# Mutating a minibinder against a Chloroflexota ester cyclase

The target was an ester cyclase from Chloroflexota, possibly one domain of it: MVSTKNQAAFLQAIEQWNSGNLNAYLELYDEHVVLNGFPPGLPPGRVGARLFYEGIWAAFPGSHLILHDLILEDDRLACRYELEATHQGEFMGVPPTGKKVRVPGITICRFEDGVCVERWNQADMMGWMQQLGAMPQ

The starting binder was a 90-residue minibinder: MSDEEAREALERIRRIIEEEGDDMNKQDIMFAMYYYKGNFIRHFSGDEELLEEFIDFARKIFEKYGIDEEALEFFVNLLKARAEERKKKQ

All structures and binding outcomes here were computed, not measured.

1. The Phe31→Tyr + Ala32→Pro + Lys37→Asn + Ala71→Met variant of the binder was predicted to lose affinity. In helix 2, Tyr31 still lay against target Phe38, Pro39, Met92 and Met125 but no longer reached Phe52. Pro32 stayed on target Pro40, Asn37 kept the hydrogen bond to the target Met92 backbone, and Met71, in helix 4, picked up target Met126 and Met135. A proline within a helix or a hydroxyl in a greasy patch could have been costly, but neither was tested alone. The starting design remained the current lead.

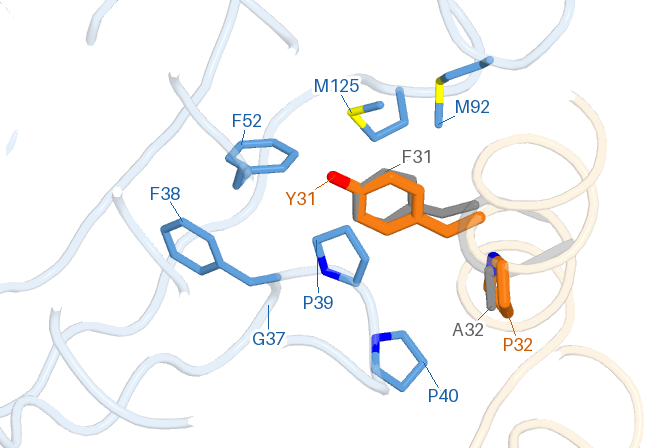
Phe31→Tyr + Ala32→Pro near target Phe38, Pro39, Pro40 and Phe52, with old side chains gray, new ones orange and target residues blue. Each close-up shows one of several predicted models, with close polar atoms joined by dashes; the description keeps to bonds found in a majority of the models.

2. The Met1→Ser variant was predicted to bind the target better. Neither side chain at the binder's N-terminus made a lasting contact with the target, so the interface offered no explanation. This design became the current lead.

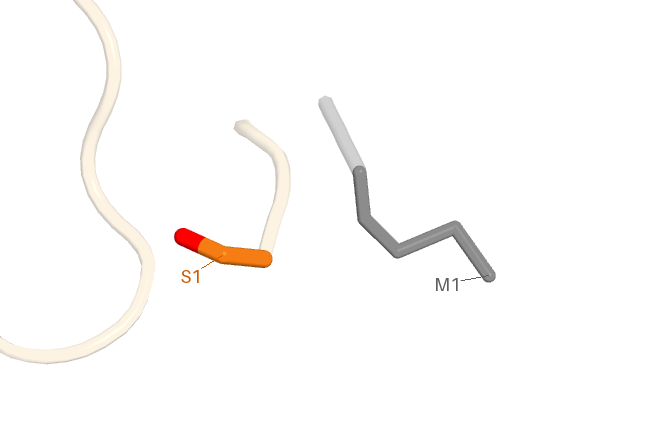
Met1→Ser, with no target residue near enough to draw.

3. Arg12→Tyr + Tyr36→His + Phe74→Lys + Leu78→Met gave a worse predicted binder. In helix 1, Tyr12 traded a hydrogen bond to the target Gly41 backbone for packing against target Pro43 and Leu51, while His36 preserved the bond to the target Pro40 backbone. Helix 4 loosened: Lys74 gave up target Met135 and Pro136, and Met78 left target Val94 and only grazed Gly93. A charge probably suited that nonpolar surface poorly, although the blame could not be assigned to one mutation.

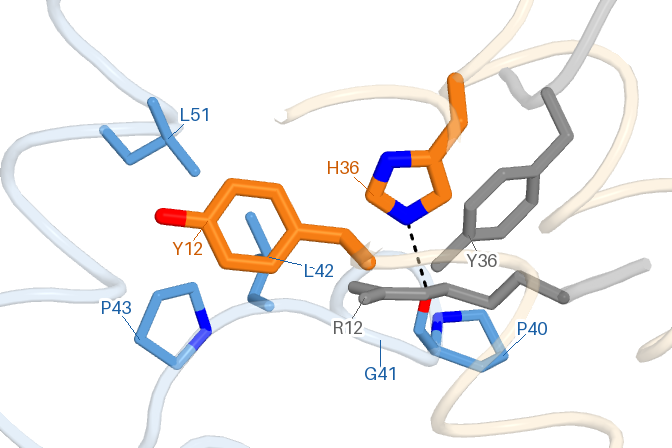
Tyr36→His + Arg12→Tyr beside target Pro40, Gly41, Pro43 and Leu51.

4. With Ile16→Thr + Phe31→Leu + Glu70→Gly + Ala71→Leu, predicted affinity fell far below that of the current lead. Thr16 still met target Pro40, but Leu31 lost the target aromatics Phe38 and Phe52. Gly70 let go of target Pro136 as Leu71 settled against it, and binder Arg82 lost its salt bridge to target Glu90. Thinner packing, together with a glycine that could loosen helix 4, may have accounted for the drop.

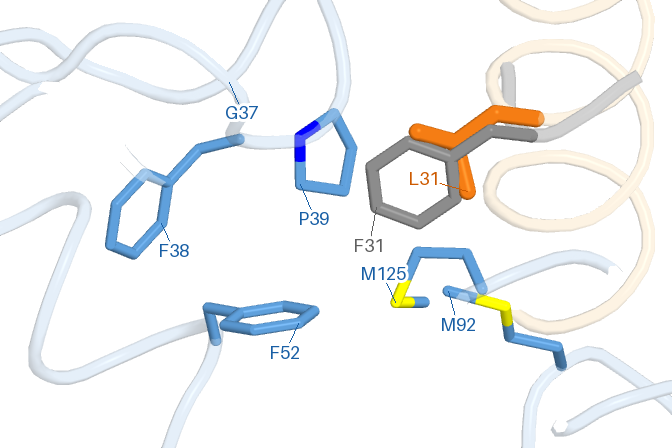
Phe31→Leu among target Phe38, Pro39, Phe52, Met92 and Met125.

5. The set Ile16→Leu + Gln27→Lys + Met30→Ile + Tyr35→Phe was predicted to underperform the current lead by a wide margin. Beforehand, Ile16 and Tyr35 had rested on target Pro40 and Pro39, respectively, and Gln27 and Met30 had shared target Met126. The variant could not be placed reliably on the target, which left no new contacts to interpret.

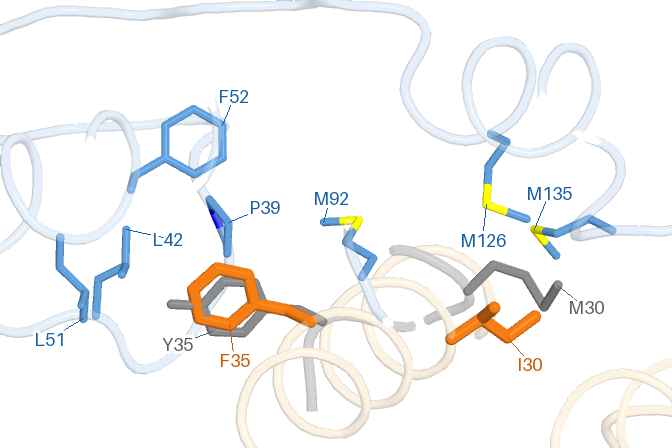
Tyr35→Phe + Met30→Ile with target Pro39, Phe52, Met126 and Met135.

6. The Gln27→Asp + Tyr34→Phe variant of the binder gained predicted affinity. Asp27 lay against target Met126, as the glutamine had. Phe34 gave up the hydrogen bond to the target Ala134 backbone but kept its ring among target Met92, Met129 and Met135, whose flexible, polarizable side chains suit an aromatic. Binder Arg42 took over the salt bridge to target Glu90 from binder Arg82, which now bonded to the target Gly93 backbone. The hydroxyl may not have repaid the cost of its burial, though Asp27 could equally have contributed. Both mutations were carried forward.

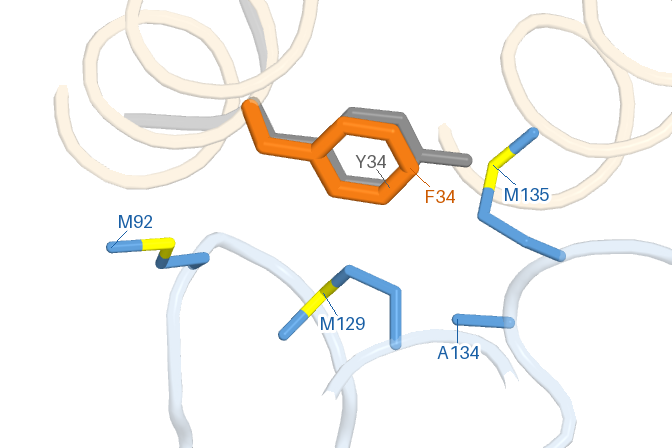
Tyr34→Phe among target Met92, Met129, Ala134 and Met135.

7. The Arg12→Thr + Met24→Glu + Met30→Phe + Phe31→Leu variant was predicted to bind the target much worse. Thr12 lost the hydrogen bond to target Gly41, and Glu24, in a loop, lost a glancing contact with target Pro40. Phe30 extended onto target Met125 and Met129, while Leu31 again fell short of target Phe38 and Phe52. Broader coverage of the methionines apparently did not make up for the other changes.

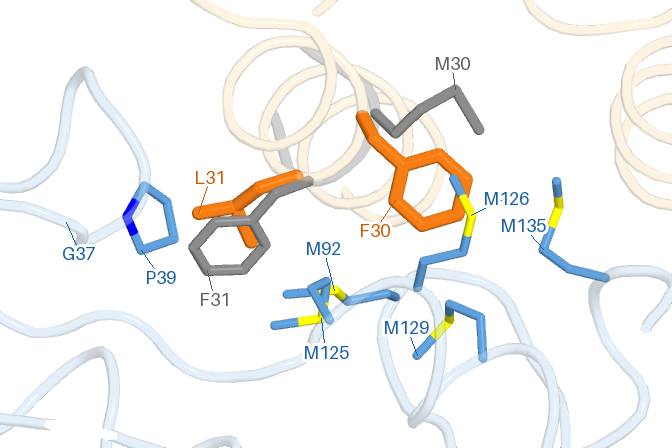
Phe31→Leu + Met30→Phe against target Pro39, Met125, Met126 and Met129.

8. Ala32→Pro + Phe74→Ser made a far worse binder in the prediction. Ala32 had sat on target Pro40, and Phe74 had covered target Ala134, Met135 and Pro136; the variant had no trustworthy bound arrangement. Proline lacks the amide hydrogen a helix needs and had now appeared at position 32 in two losing designs, so distortion of helix 2 was a reasonable but unproven suspicion.

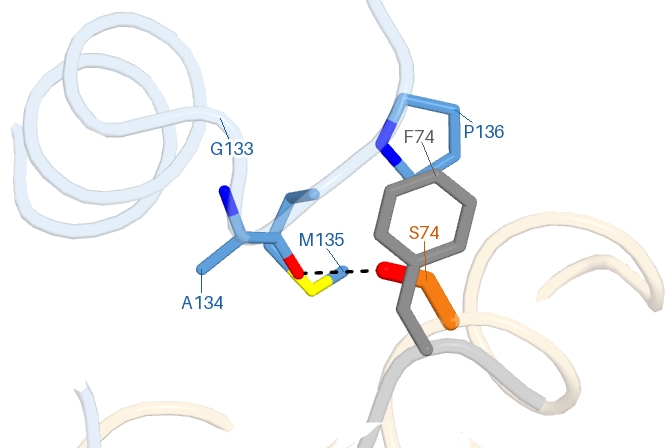
Phe74→Ser beside target Ala134, Met135 and Pro136.

9. With Phe34→Tyr + Ala71→Leu, computed affinity diminished relative to the current lead. Tyr34 recovered the hydrogen bond to target Ala134 and retained its methionine neighbors. Position 71 shifted from target Met135 to Pro136, and binder Leu78 came away from target Val94. The result fitted a preference for phenylalanine at position 34, but the bulkier Leu71 might also have displaced helix 4.

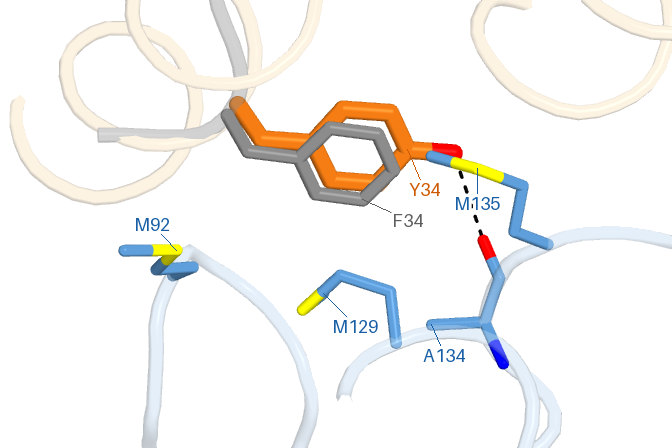
Phe34→Tyr with target Met92, Met129, Ala134 and Met135.

10. The pair Lys37→Glu + Leu78→Met was predicted to fall far behind the current lead. Lys37 had only brushed target Met92 and Gly93, whereas Leu78 had fitted against target Val94. No dependable model of the new complex emerged, so the contacts could not show whether the charge reversal or the more flexible methionine was responsible.

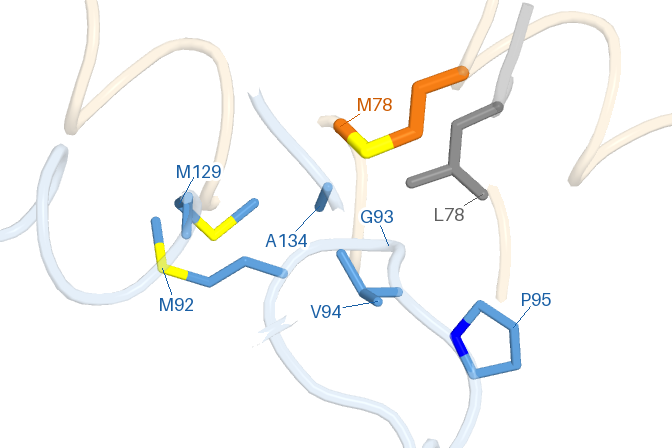
Leu78→Met near target Gly93, Val94 and Pro95.

11. The Phe31→Leu + Ser45→Lys + Ala71→Asp + Phe74→Ala variant of the binder was predicted to gain affinity. This time Leu31 held target Phe38 along with Pro39 and Met125, releasing Phe52 and Met92, and binder Phe34 spread onto target Met125. Asp71 and Ala74 both touched target Met135, although the alanine no longer covered target Ala134 or Pro136. Loop position 45 stayed clear of the target. The contacts did not readily explain the gain, and since Leu31 had appeared in two large losses, its effect may have depended on its companions. All four mutations entered the current lead.

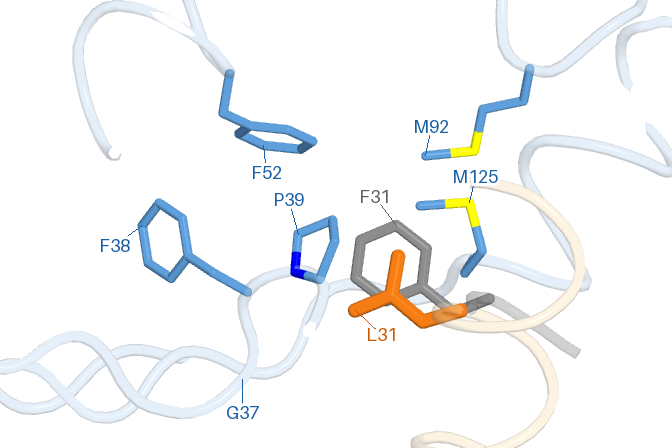
Phe31→Leu beside target Phe38, Pro39, Phe52, Met92 and Met125.

12. The Leu31→Ile + Phe34→Tyr variant was predicted to bind the target far worse. Leu31 had engaged target Phe38, Pro39 and Met125, and Phe34 had been surrounded by target methionines, but the variant's position on the target was too uncertain to read. A β-branched side chain and an added hydroxyl may have been awkward at the center of the interface, though their effects were not separated.

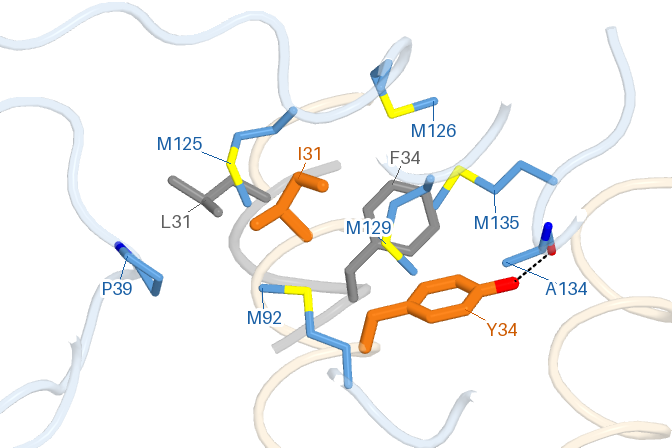
Phe34→Tyr + Leu31→Ile among target Pro39, Met92, Met125, Met129 and Met135.

13. Ala9→Ile + Asp71→Ser produced a better predicted binder. Position 9, in helix 1, had no stable target contact before or after, and Ser71 only skimmed target Met135 and Pro136, where the aspartate had pressed on Met135. Binder Tyr35 gained target Phe52, and binder Arg42 restored the salt bridge to target Glu90 that design 11 had lost. Removing a carboxylate from a nonpolar surface may have helped, as may better packing within the binder. Both mutations were kept.

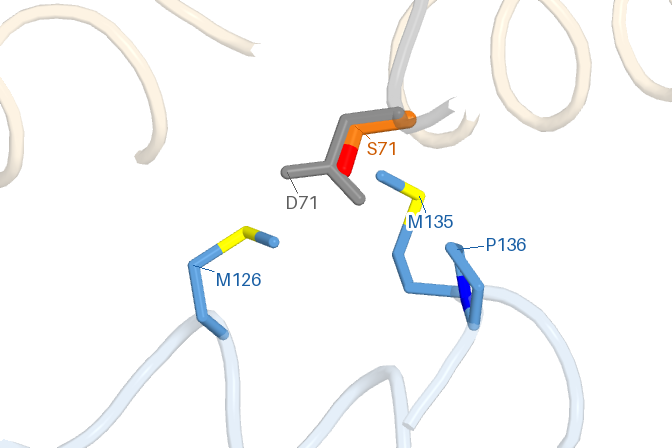
Asp71→Ser near target Met126, Met135 and Pro136.

14. With Ile13→Leu + Met30→Leu, predicted affinity stayed about level with the current lead. Position 13 remained off the interface, and Leu30 took the methionine's place against target Met126, although binder Phe34 lost touch with that residue. One medium-sized aliphatic side chain seemed to serve as well as the other, and the current lead was unchanged.

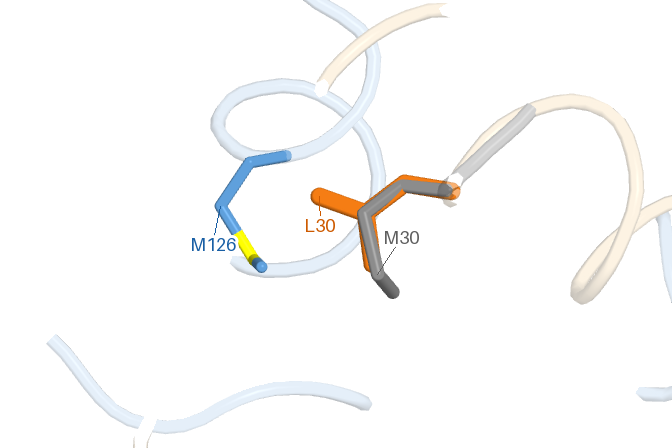
Met30→Leu beside target Met126.

15. The pair Met30→Leu + Asp68→Pro roughly matched the current lead in computed binding. Leu30 again lay on target Met126, and binder Phe34 again lost it. Position 68 made no persistent target contact either way, and its loop presumably accommodated proline more easily than a helix would. Neither mutation was adopted.

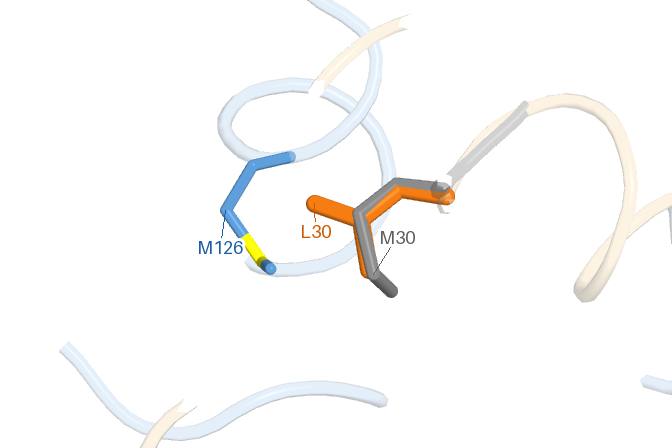
Met30→Leu with the neighboring target Met126.

16. The Ala81→Arg variant of the binder was predicted to keep about the same affinity. Neither alanine nor the much longer arginine engaged the target from this site in helix 4, consistent with a position outside the interface. The current lead stood.

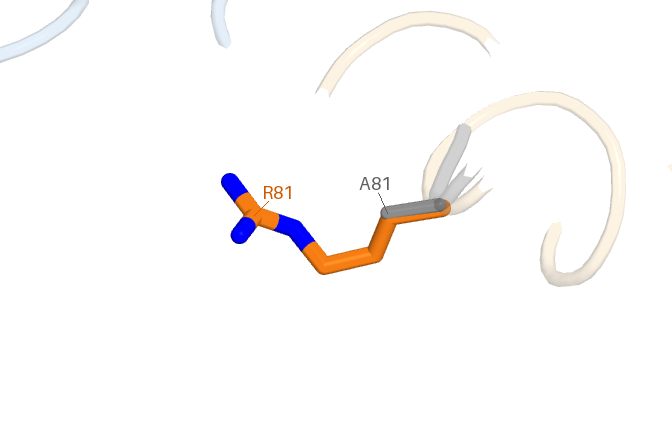
Ala81→Arg, with no target residue within drawing distance.

17. The Leu31→Trp + Ala32→Asn variant was predicted to bind the target much worse. Trp31 reached target Phe52 and Met92 but lost Phe38, while Asn32 stayed on target Pro40. Elsewhere, binder Phe34, Tyr35 and Ala74 parted from target Met126, Phe52 and Met135, respectively. The large indole may have crowded its neighbors, and the polar asparagine may have been a poor partner for a proline ring.

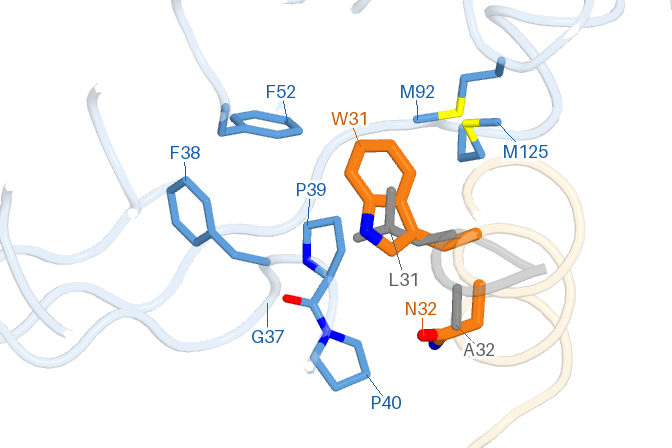
Leu31→Trp + Ala32→Asn among target Phe38, Pro39, Pro40, Phe52 and Met92.

The best overall was design 13, predicted to bind far better than the start. It carried Met1→Ser + Ala9→Ile + Gln27→Asp + Phe31→Leu + Tyr34→Phe + Ser45→Lys + Ala71→Ser + Phe74→Ala, and its interface was modelled with confidence.

Its sequence was: SSDEEAREILERIRRIIEEEGDDMNKDDIMLAMFYYKGNFIRHFKGDEELLEEFIDFARKIFEKYGIDEESLEAFVNLLKARAEERKKKQ

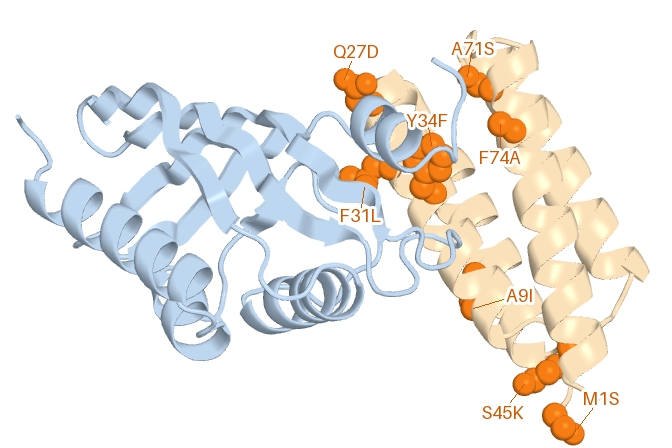
The whole final complex, with the target pale blue, the binder pale orange and side chains that differ from the start as orange spheres.

The predictions favored a largely hydrophobic face on binder helix 2. Phe34 sat among target Met92, Met125, Met126, Met129 and Met135, with methionine or leucine at position 30 covering target Met126. Position 31 took phenylalanine or, in a suitable setting, leucine against target Phe38, Pro39 and Met125. The ring of Tyr35 met target Pro39, Leu42, Phe52 and Met92. Ile16 and the small Ala32 lay against target Pro40, whose backbone formed a hydrogen bond with binder Tyr36.

Around this core, binder Arg42 paired with target Glu90, and helix 4 placed Glu70, Ala74 and Leu78 on target Pro136, Met135 and Val94, respectively. Binder Arg82 lay along target Pro95 and bonded to the target Gly93 backbone. A small, neutral side chain appeared to suit position 71.

The predictions argued against binders with proline or asparagine at 32, tyrosine, isoleucine or tryptophan at 31, tyrosine at 34, bulky hydrophobics at 71, lysine or serine at 74, or methionine at 78. Each of these was tried only alongside other mutations, so the case for avoiding any one of them remained an inference.